# Building on a strand: minibinder variants against a phenazine biosynthesis-like protein

A tyrosine stands out on a strand near the end of our target, a phenazine biosynthesis-like family protein from Pseudomonadota. The starting design, a 67-residue minibinder, gathers side chains around its ring and lays a strand of its own alongside.

Target sequence: MIFEKNKNMPVIRFLTKAVGTLSAVKLPDGLIEMSFPKRGPEQLETIPSSLLEGLSVRPKEVLKSQQAYFAIYENEQEVKTVVPDLRKLIELGPLDVVVTAPGKYHDFVSRYFWPANGGEEDPVTGSIHAGLAPFWASRLGKNNLVALQVSRRTGLLKCRVENDRVYVSGAAVQYLEGTIEIPSA

Starting binder: MRLIVELPEDNLFLVVHLDGDGVTVQVFQRDKDGEPHIAKNWAVFVELNEDEATVHVIIYEADFHIV

Predicted structure:
């Protein structure tokens, strides 16, 4: 995936049309910020048995977005201790599974399981915060949130909910800066 | 036009697309089997320089999957 500069160059239009209104900017404090439309989860009529069988700790509440099932837990410890049964969770395809709760030192915590889409647990999932942030913003009564994805590696993301957009920022390190010569056309 | 720029130290390569409307750059990473994949945790900022003969590229390794 390519992030295009926020200088409104024609290149941005090509990639934006392919993936929608996705954009990214470099922030002064060494963070990269992405913008998503809000993708908050909605209530389910029926919770799939594969979801409940696939999570070692029963969630307090279950919702669903276009991307994932949201299993809501009461506290951070439950999220940390849940053991996914990936053979059960794969049956939920094409949707992934996010487990989430209020955090002890952060506004909320999460873990992300994606067996139906080729992985096991994703260490840090930027895109799911387009759903997590609006959900927790409503529940906590605040629009600026600090999230910790409590995978083995862990990952810290800052979220800002504004109007119909979610801004998600995280750490990034400059890897390379250079110039490419264009061959004579 | 399409250019490939190898960055072998990290199993990366860039695909630079140039057309009449501008320039884009994609970062690919080769897996253990040598198969290329779009690297989900790499952010690329590009700008066609004023000379219209060179492209300035800045690449960041993000601490998260972007999409």
């Amino acid at each position: 995936m390519i992030f295009e500069k926020n200088k409104n160059m024609p290149v941005i239009r090509f990639l934006t049309k392919a993936v929608g209104t996705l954009s990214a900017v470099k922030l002064p404090d060494g963070l990269i910020e992405m913008s998503f439309p809000k993708r908050g989860p909605e209530q389910l009529e029926t919770i799939p048995s594969s979801l409940l069988e696939g999570l070692s700790v029963r969630p307090k509440e279950v919702l669903k977005s276009q991307q994932a099932y949201f299993a809501i837990y009461e506290n951070e410890q439950e999220v940390k201790t849940v053991v996914p049964d990936l053979r059960k969770l794969i049956e939920l395809g094409p949707l992934d599974v996010v487990v989430t709760a209020p955090g002890k030192y952060h506004d909320f915590v999460s873990r992300y399981f994606w067996p139906a889409n080729g992985g096991e647990e994703d260490p840090v999932t930027g895109s799911i915060h387009a759903g997590l942030a609006p959900f927790w913003a409503s529940r906590l009564g605040k629009n600026n949130l600090v999230a910790l994805q409590v995978s083995r590696r862990t990952g810290l993301l800052k979220c800002r909910v504004e109007n119909d957009r979610v801004y998600v920022s995280g750490a990034a390190v400059q890897y390379l800066e250079g110039t490419i010569e264009i061959p004579s056309a | 036009m399409r250019l490939i720029v190898e960055l072998p130290e990290d199993n990366l390569f860039l695909v630079v697309h140039l057309d009449g409307d501008g320039v884009t750059v994609q970062v690919f990473q080769r897996d253990k089997d040598g198969e290329p994949h779009i690297a989900k945790n790499w952010a690329v900022f590009v700008e066609l320089n004023e000379d219209e003969a060179t492209v300035h590229v800045i690449i960041y390794e993000a601490d998260f999957h972007i999409v």

Every structure and every effect on binding described here comes from computer prediction, and none has been measured.

Binder residues 53 to 61 pair with the target's backbone between Val173 and Ile182. The binder's tail then reaches toward target Met34, Val124 and Leu157. Each variant is compared with the parent sequence, meaning the best design up to that point.

## 1. Valine 44 to glutamine, alanine 53 to lysine

Binder Val44 has no consistent target contact, while Ala53 shares a backbone hydrogen bond with target Ile182. Together, the mutations are predicted to be neutral for binding, so the parent sequence stays.

Gln44 only grazes target Ile12 and Phe14, and Lys53 keeps the backbone bond. The binder shifts, and its Phe45 and Val57 give up some hydrophobic contacts at no apparent net cost.

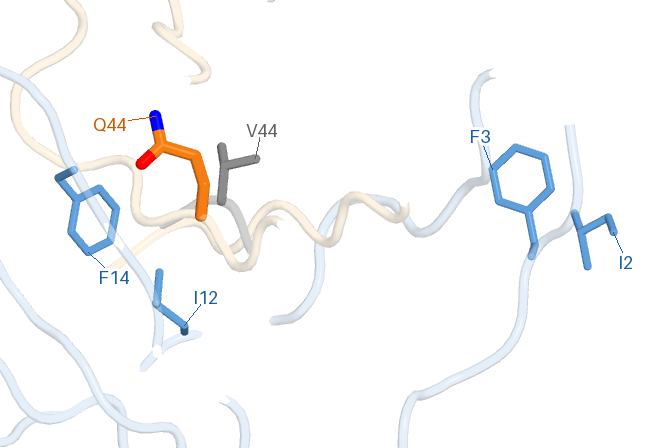
Valine 44 to glutamine near target Ile12 and Phe14, with the old side chain gray, the new one orange and target residues blue. Each close-up shows one of several predicted models, with close polar atoms joined by dashes; a bond that most other predictions lack is treated as absent in the text.

## 2. Methionine 1 to tyrosine

Binder Met1 rests against target Ile182. Following the mutation, the binder is expected to bind about as strongly as before, and the change is not kept.

Tyr1 lies against target Pro183 instead, apparently trading one contact for another of similar value.

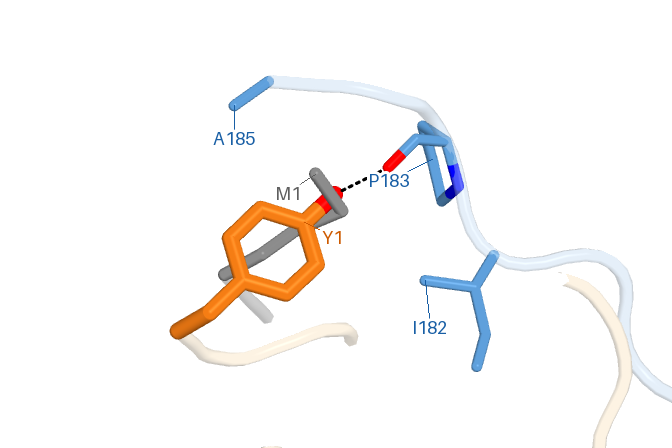
Methionine 1 to tyrosine beside target Ile182, Pro183 and Ala185.

## 3. Valine 55 to glutamate, isoleucine 66 to valine

Binder Val55 pairs with the backbone of target Ile180 and touches Ile182, while binder Ile66 meets target Met34. For this variant, predicted affinity declines.

No reliable bound arrangement emerges. A charge among hydrophobic side chains is a plausible cause, though shortening residue 66 may also contribute.

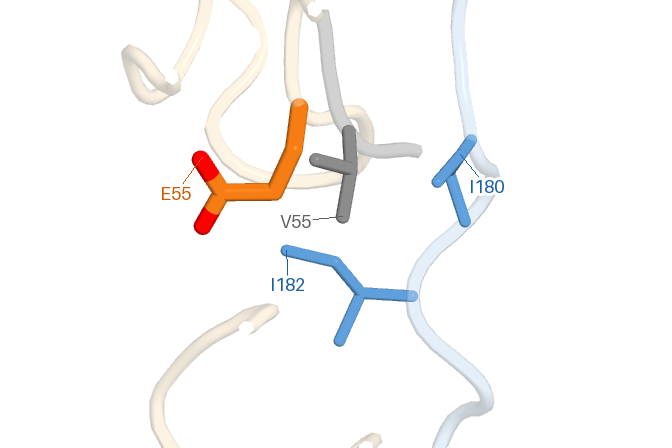
Valine 55 to glutamate beside target Ile180 and Ile182.

## 4. Valine 46 to lysine, isoleucine 66 to alanine

Binder Val46 has no regular partner on the target, whereas Ile66 leans on target Met34. The computed affinity of this pair trails that of the parent sequence.

The binder's placement becomes uncertain. Alanine may be too short to cover Met34, but its effect cannot be separated from that of the lysine.

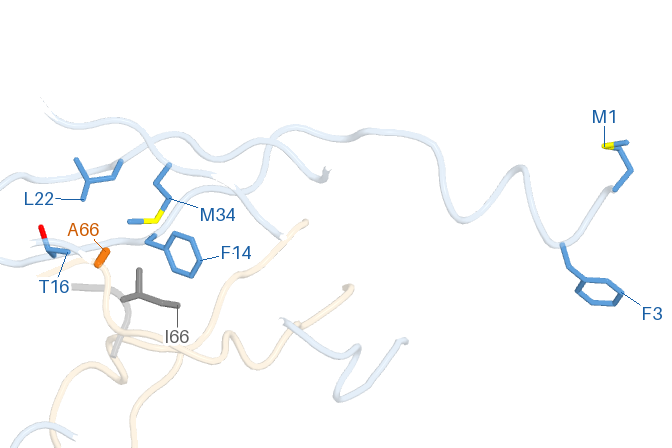
Isoleucine 66 to alanine near target Met1, Phe14 and Met34.

## 5. Phenylalanine 64 to tyrosine

Phe64, in the binder's tail, nestles among target Met34, Val124, Leu157 and Gly170. With tyrosine in its place, the binder is predicted to bind more loosely.

Tyr64 forms a hydrogen bond to the backbone of target Ile32 but loses Met34. In this largely nonpolar pocket, the new bond probably fails to repay the cost of burying a hydroxyl.

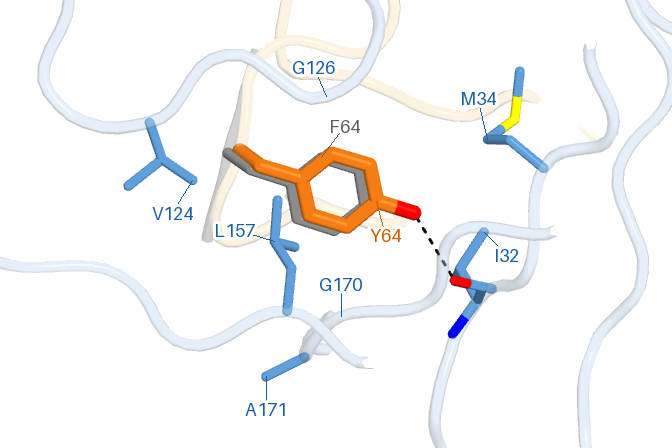
Phenylalanine 64 to tyrosine among target Ile32, Met34, Val124 and Leu157.

## 6. Aspartate 21 to tryptophan, phenylalanine 64 to valine

Binder Asp21 sits in a loop without lasting target contact, and Phe64 occupies the pocket just described. Set against the parent sequence, the variant's modelled binding is inferior.

The complex is too uncertain for contacts to be read. Valine probably leaves much of the pocket empty, although the tryptophan could share the blame.

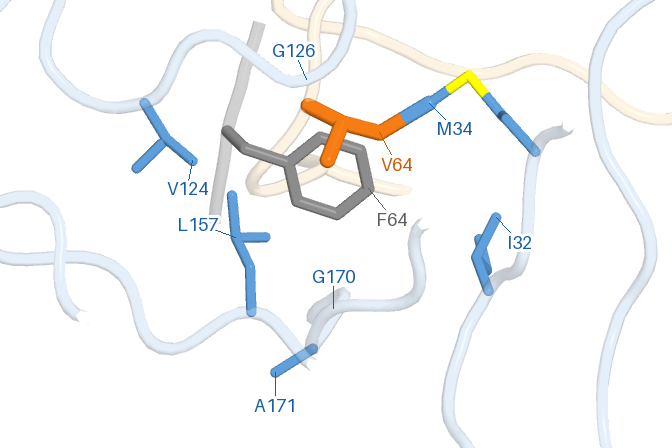
Phenylalanine 64 to valine among target Met34, Val124, Leu157 and Gly170.

## 7. Aspartate 10 to tryptophan, phenylalanine 64 to leucine

Binder Asp10 touches and hydrogen-bonds to target Tyr175, the tyrosine we began with, while Phe64 holds the tail's pocket. Relative to the parent sequence, these mutations are predicted to be detrimental.

Again the binder has no dependable position. Leucine is hydrophobic but lacks a broad, flat ring, and tryptophan may crowd Tyr175. Either could account for the decline.

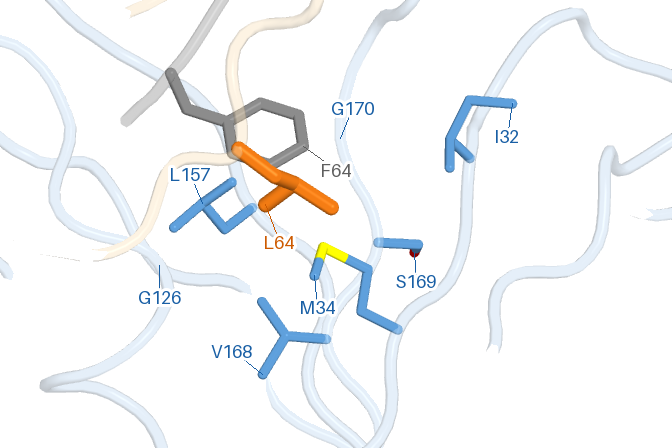
Phenylalanine 64 to leucine among target Ile32, Met34, Leu157 and Gly170.

## 8. Glutamate 9 to aspartate, alanine 62 to leucine

Binder Glu9 is a loop residue with no stable target contact. Ala62, ending the pairing strand, just brushes target Ala171 and Ala172. Following these mutations, the binder is predicted to bind far more strongly, and this becomes the parent sequence.

Leu62 reaches target Ile32, and Asp9 makes a backbone hydrogen bond to target Tyr175. Binder Leu7 and Pro8 also settle against that tyrosine, and Ile66 gains a backbone bond with target Ser127. Added hydrophobic burial and a better seated loop may both help, but neither mutation is tested alone.

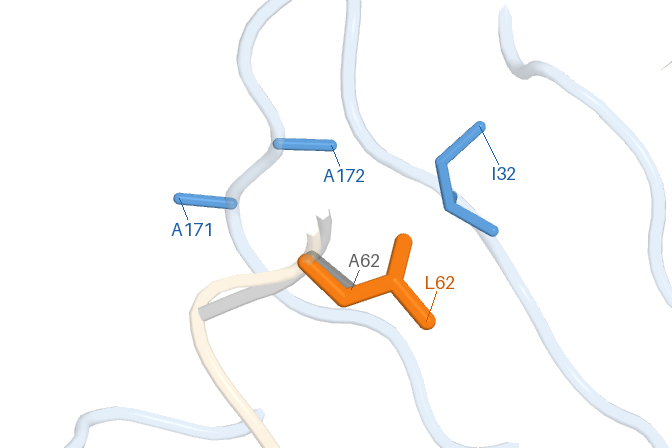
Alanine 62 to leucine beside target Ile32, Ala171 and Ala172.

## 9. Alanine 43 to leucine

Ala43, on another binder strand, makes only glancing contact with target Ile12. For the leucine variant, computed affinity improves, and the mutation is carried forward.

Leu43 presses against target Ile12 and Ala24, while binder His65 picks up target Pro123. The longer side chain seems to cover a nonpolar patch that alanine can hardly reach.

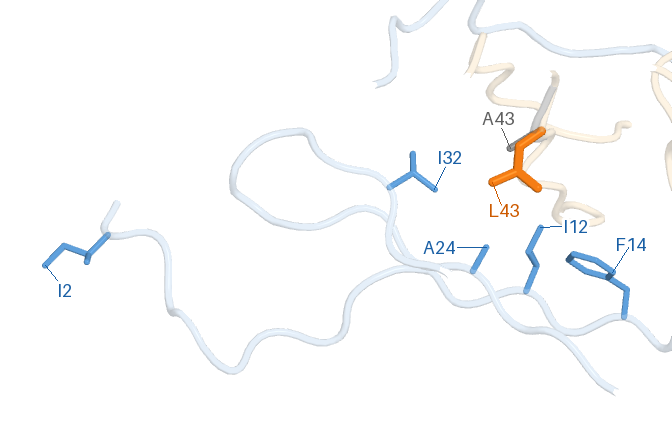
Alanine 43 to leucine near target Ile12, Phe14, Ala24 and Ile32.

## 10. Alanine 53 to leucine, tyrosine 60 to serine

Binder Ala53 bonds to target Ile182 through its backbone, and Tyr60 spans target Lys26, Ile32, Ala172 and Gln174. The predicted affinity falls far behind that of the parent sequence.

No trustworthy complex results. Removing so broad a ring is the likelier cause, since serine cannot bridge those residues, but a contribution from Leu53 remains possible.

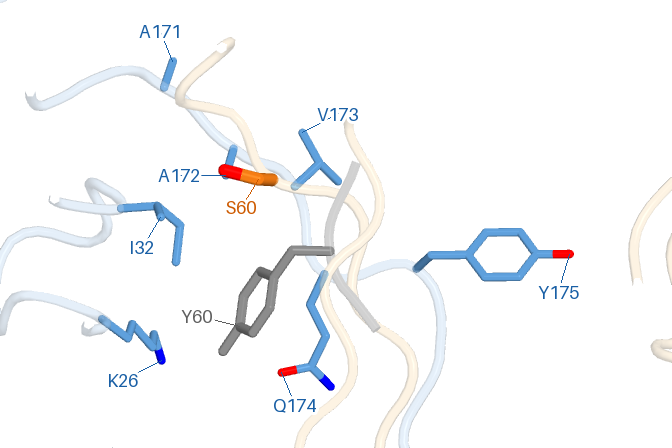
Tyrosine 60 to serine, overlaid on the earlier design's pose, near target Lys26, Ile32, Ala172 and Gln174.

## 11. Leucine 7 to valine, alanine 53 to isoleucine

Binder Leu7 lies against target Tyr175, and Ala53 has its backbone bond to target Ile182. With both mutations in place, the binder is expected to hold the target more loosely.

Val7 touches both Tyr175 and its neighbour Leu176, and Ile53 keeps the backbone bond. Elsewhere, binder Leu43 gains target Phe14 while His65 loses target Pro123. These exchanges do not clearly explain the decline.

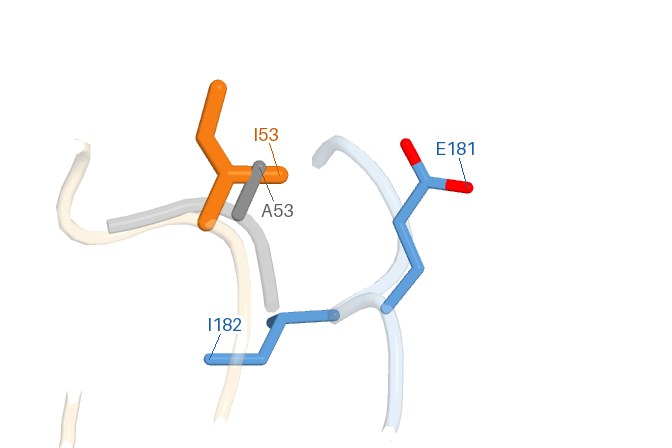
Alanine 53 to isoleucine beside target Glu181 and Ile182.

## 12. Tryptophan 42 to phenylalanine, alanine 53 to arginine

Binder Trp42 flanks target Tyr175, while Ala53 offers target Ile182 only a backbone bond. Compared with the parent sequence, the variant's predicted binding is superior, and both mutations are kept.

Phe42 still meets Tyr175. Arg53 retains the backbone bond, lies along Ile182 and hydrogen-bonds to the backbone of target Pro183. Binder His56 also gains a hydrogen bond to target Thr179. Arginine's long stem and polar tip seem suited to this spot, though the smaller ring at 42 may share the credit.

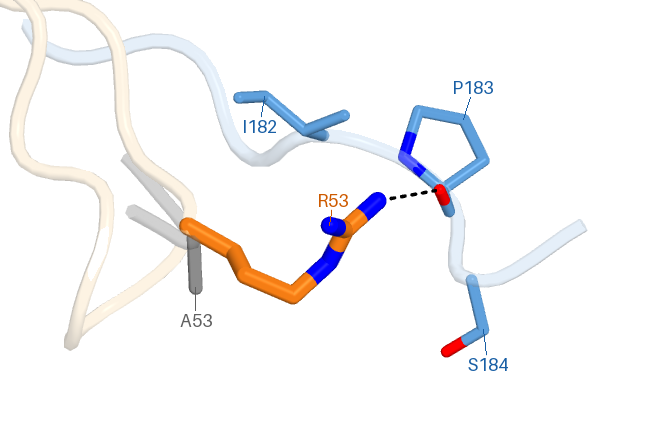
Alanine 53 to arginine beside target Ile182, Pro183 and Ser184.

## 13. Proline 8 to tyrosine, aspartate 9 to tryptophan

Binder Pro8 sits against target Tyr175 and Leu176, and Asp9 makes its backbone bond to Tyr175. The double mutation is predicted to harm binding.

Trp9 hydrogen-bonds to Tyr175, but Tyr8 finds no lasting partner. Farther off, binder Arg53 loses its added contacts. The compact, rigid proline may help shape this loop in a way that bulky aromatics cannot.

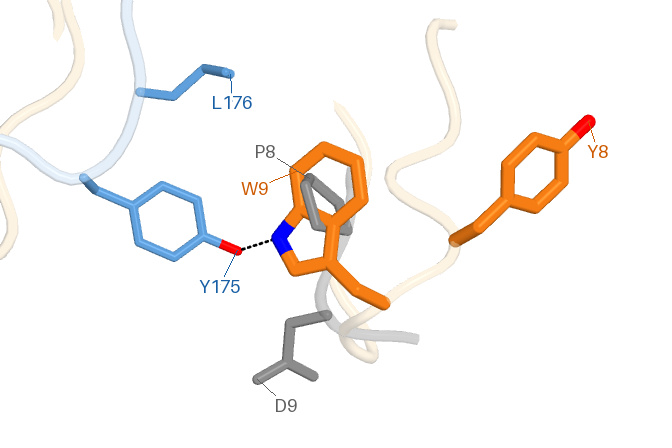
Proline 8 to tyrosine and aspartate 9 to tryptophan beside target Tyr175 and Leu176.

## 14. Phenylalanine 64 to threonine

Binder Phe64 still sits among target Met34, Val124, Leu157 and Gly170. Following the mutation, modelled binding is far weaker.

Thr64 hydrogen-bonds to the backbones of target Val124 and Gly126 but abandons Met34, Leu157 and Gly170. Binder Leu43 and Phe45 lose contacts too. As with tyrosine, new polar bonds appear to be a poor substitute for a well-fitted nonpolar ring.

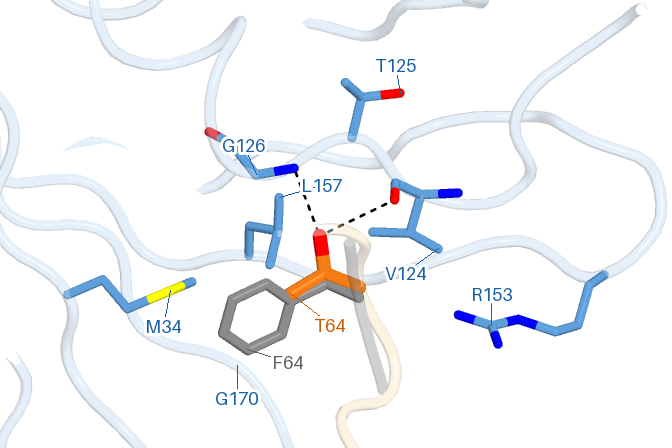
Phenylalanine 64 to threonine among target Met34, Val124, Gly126 and Leu157.

## 15. Tyrosine 60 to phenylalanine

Binder Tyr60 covers target Lys26, Ile32, Ala172 and Gln174. For this variant, predicted affinity holds steady, and the parent sequence keeps its tyrosine.

Phe60 touches the same residues. Alongside the serine variant, this suggests that the ring matters and the hydroxyl is dispensable.

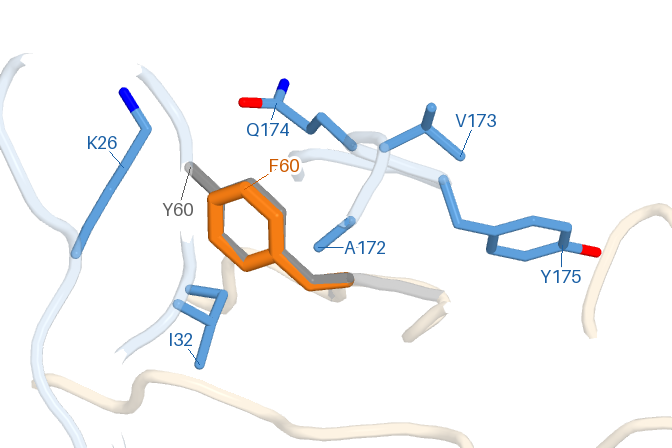
Tyrosine 60 to phenylalanine near target Lys26, Ile32, Ala172 and Gln174.

## 16. Leucine 7 to isoleucine

Binder Leu7 rests on target Tyr175. The affinity computed with isoleucine trails that of the parent sequence.

Ile7 adds target Leu176, and binder Asp10 hydrogen-bonds to Tyr175, but binder Pro8 lets go of both target residues. Isoleucine and the earlier valine both branch close to the backbone, a shape this loop may accommodate poorly.

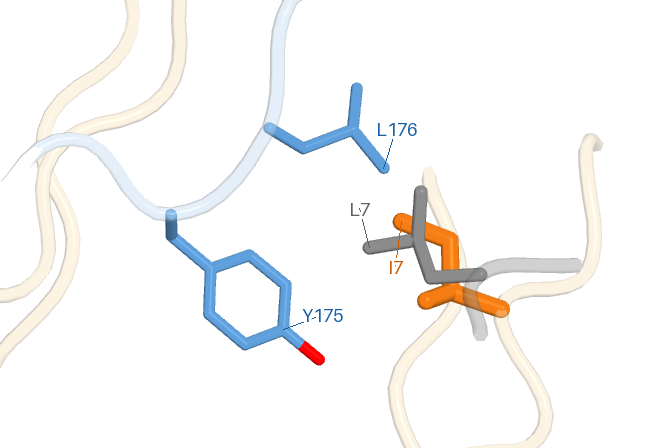
Leucine 7 to isoleucine beside target Tyr175 and Leu176.

## What this target wants

The best design is variant 12, predicted to bind far more strongly than the start, with a confidently modelled interface. It carries the new residues Asp9, Phe42, Leu43, Arg53 and Leu62.

Final binder: MRLIVELPDDNLFLVVHLDGDGVTVQVFQRDKDGEPHIAKNFLVFVELNEDERTVHVIIYELDFHIV

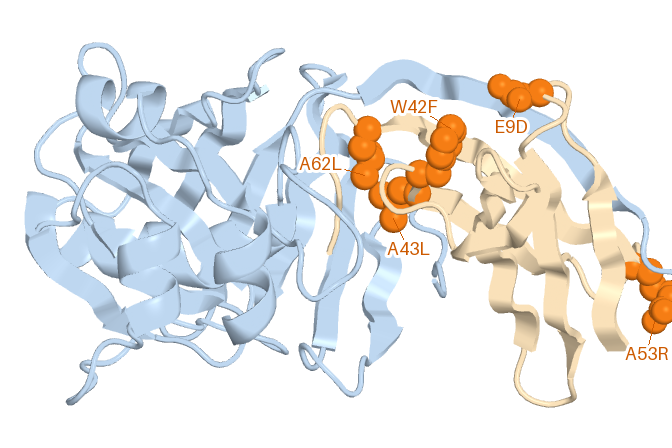
The final complex, with the target pale blue, the binder pale orange and side chains that differ from the start as orange spheres.

The predictions favor a binder strand paired with target Val173 to Ile182 and supported by well-fitted hydrophobic side chains. The clearest preference is for phenylalanine at binder position 64, in the pocket by target Met34 and Leu157. Position 60 accepts either tyrosine or phenylalanine, and leucine at 43 covers target Ile12 and Ala24.

Leucine at binder position 62 and arginine at 53 also look favorable, though each arrives with a second mutation. Around target Tyr175, the favored arrangement combines binder Leu7, Pro8 and Asp9 with an aromatic ring at 42.

The predictions disfavor hydroxyl-bearing or smaller side chains at binder position 64, and branching near the backbone at 7. Paired mutations argue more tentatively against a charge at 55, a shorter side chain at 60 or 66, and bulky aromatics at 8 to 10. Above all, they favor keeping the tail's hydrophobic fit over trading it for an extra hydrogen bond.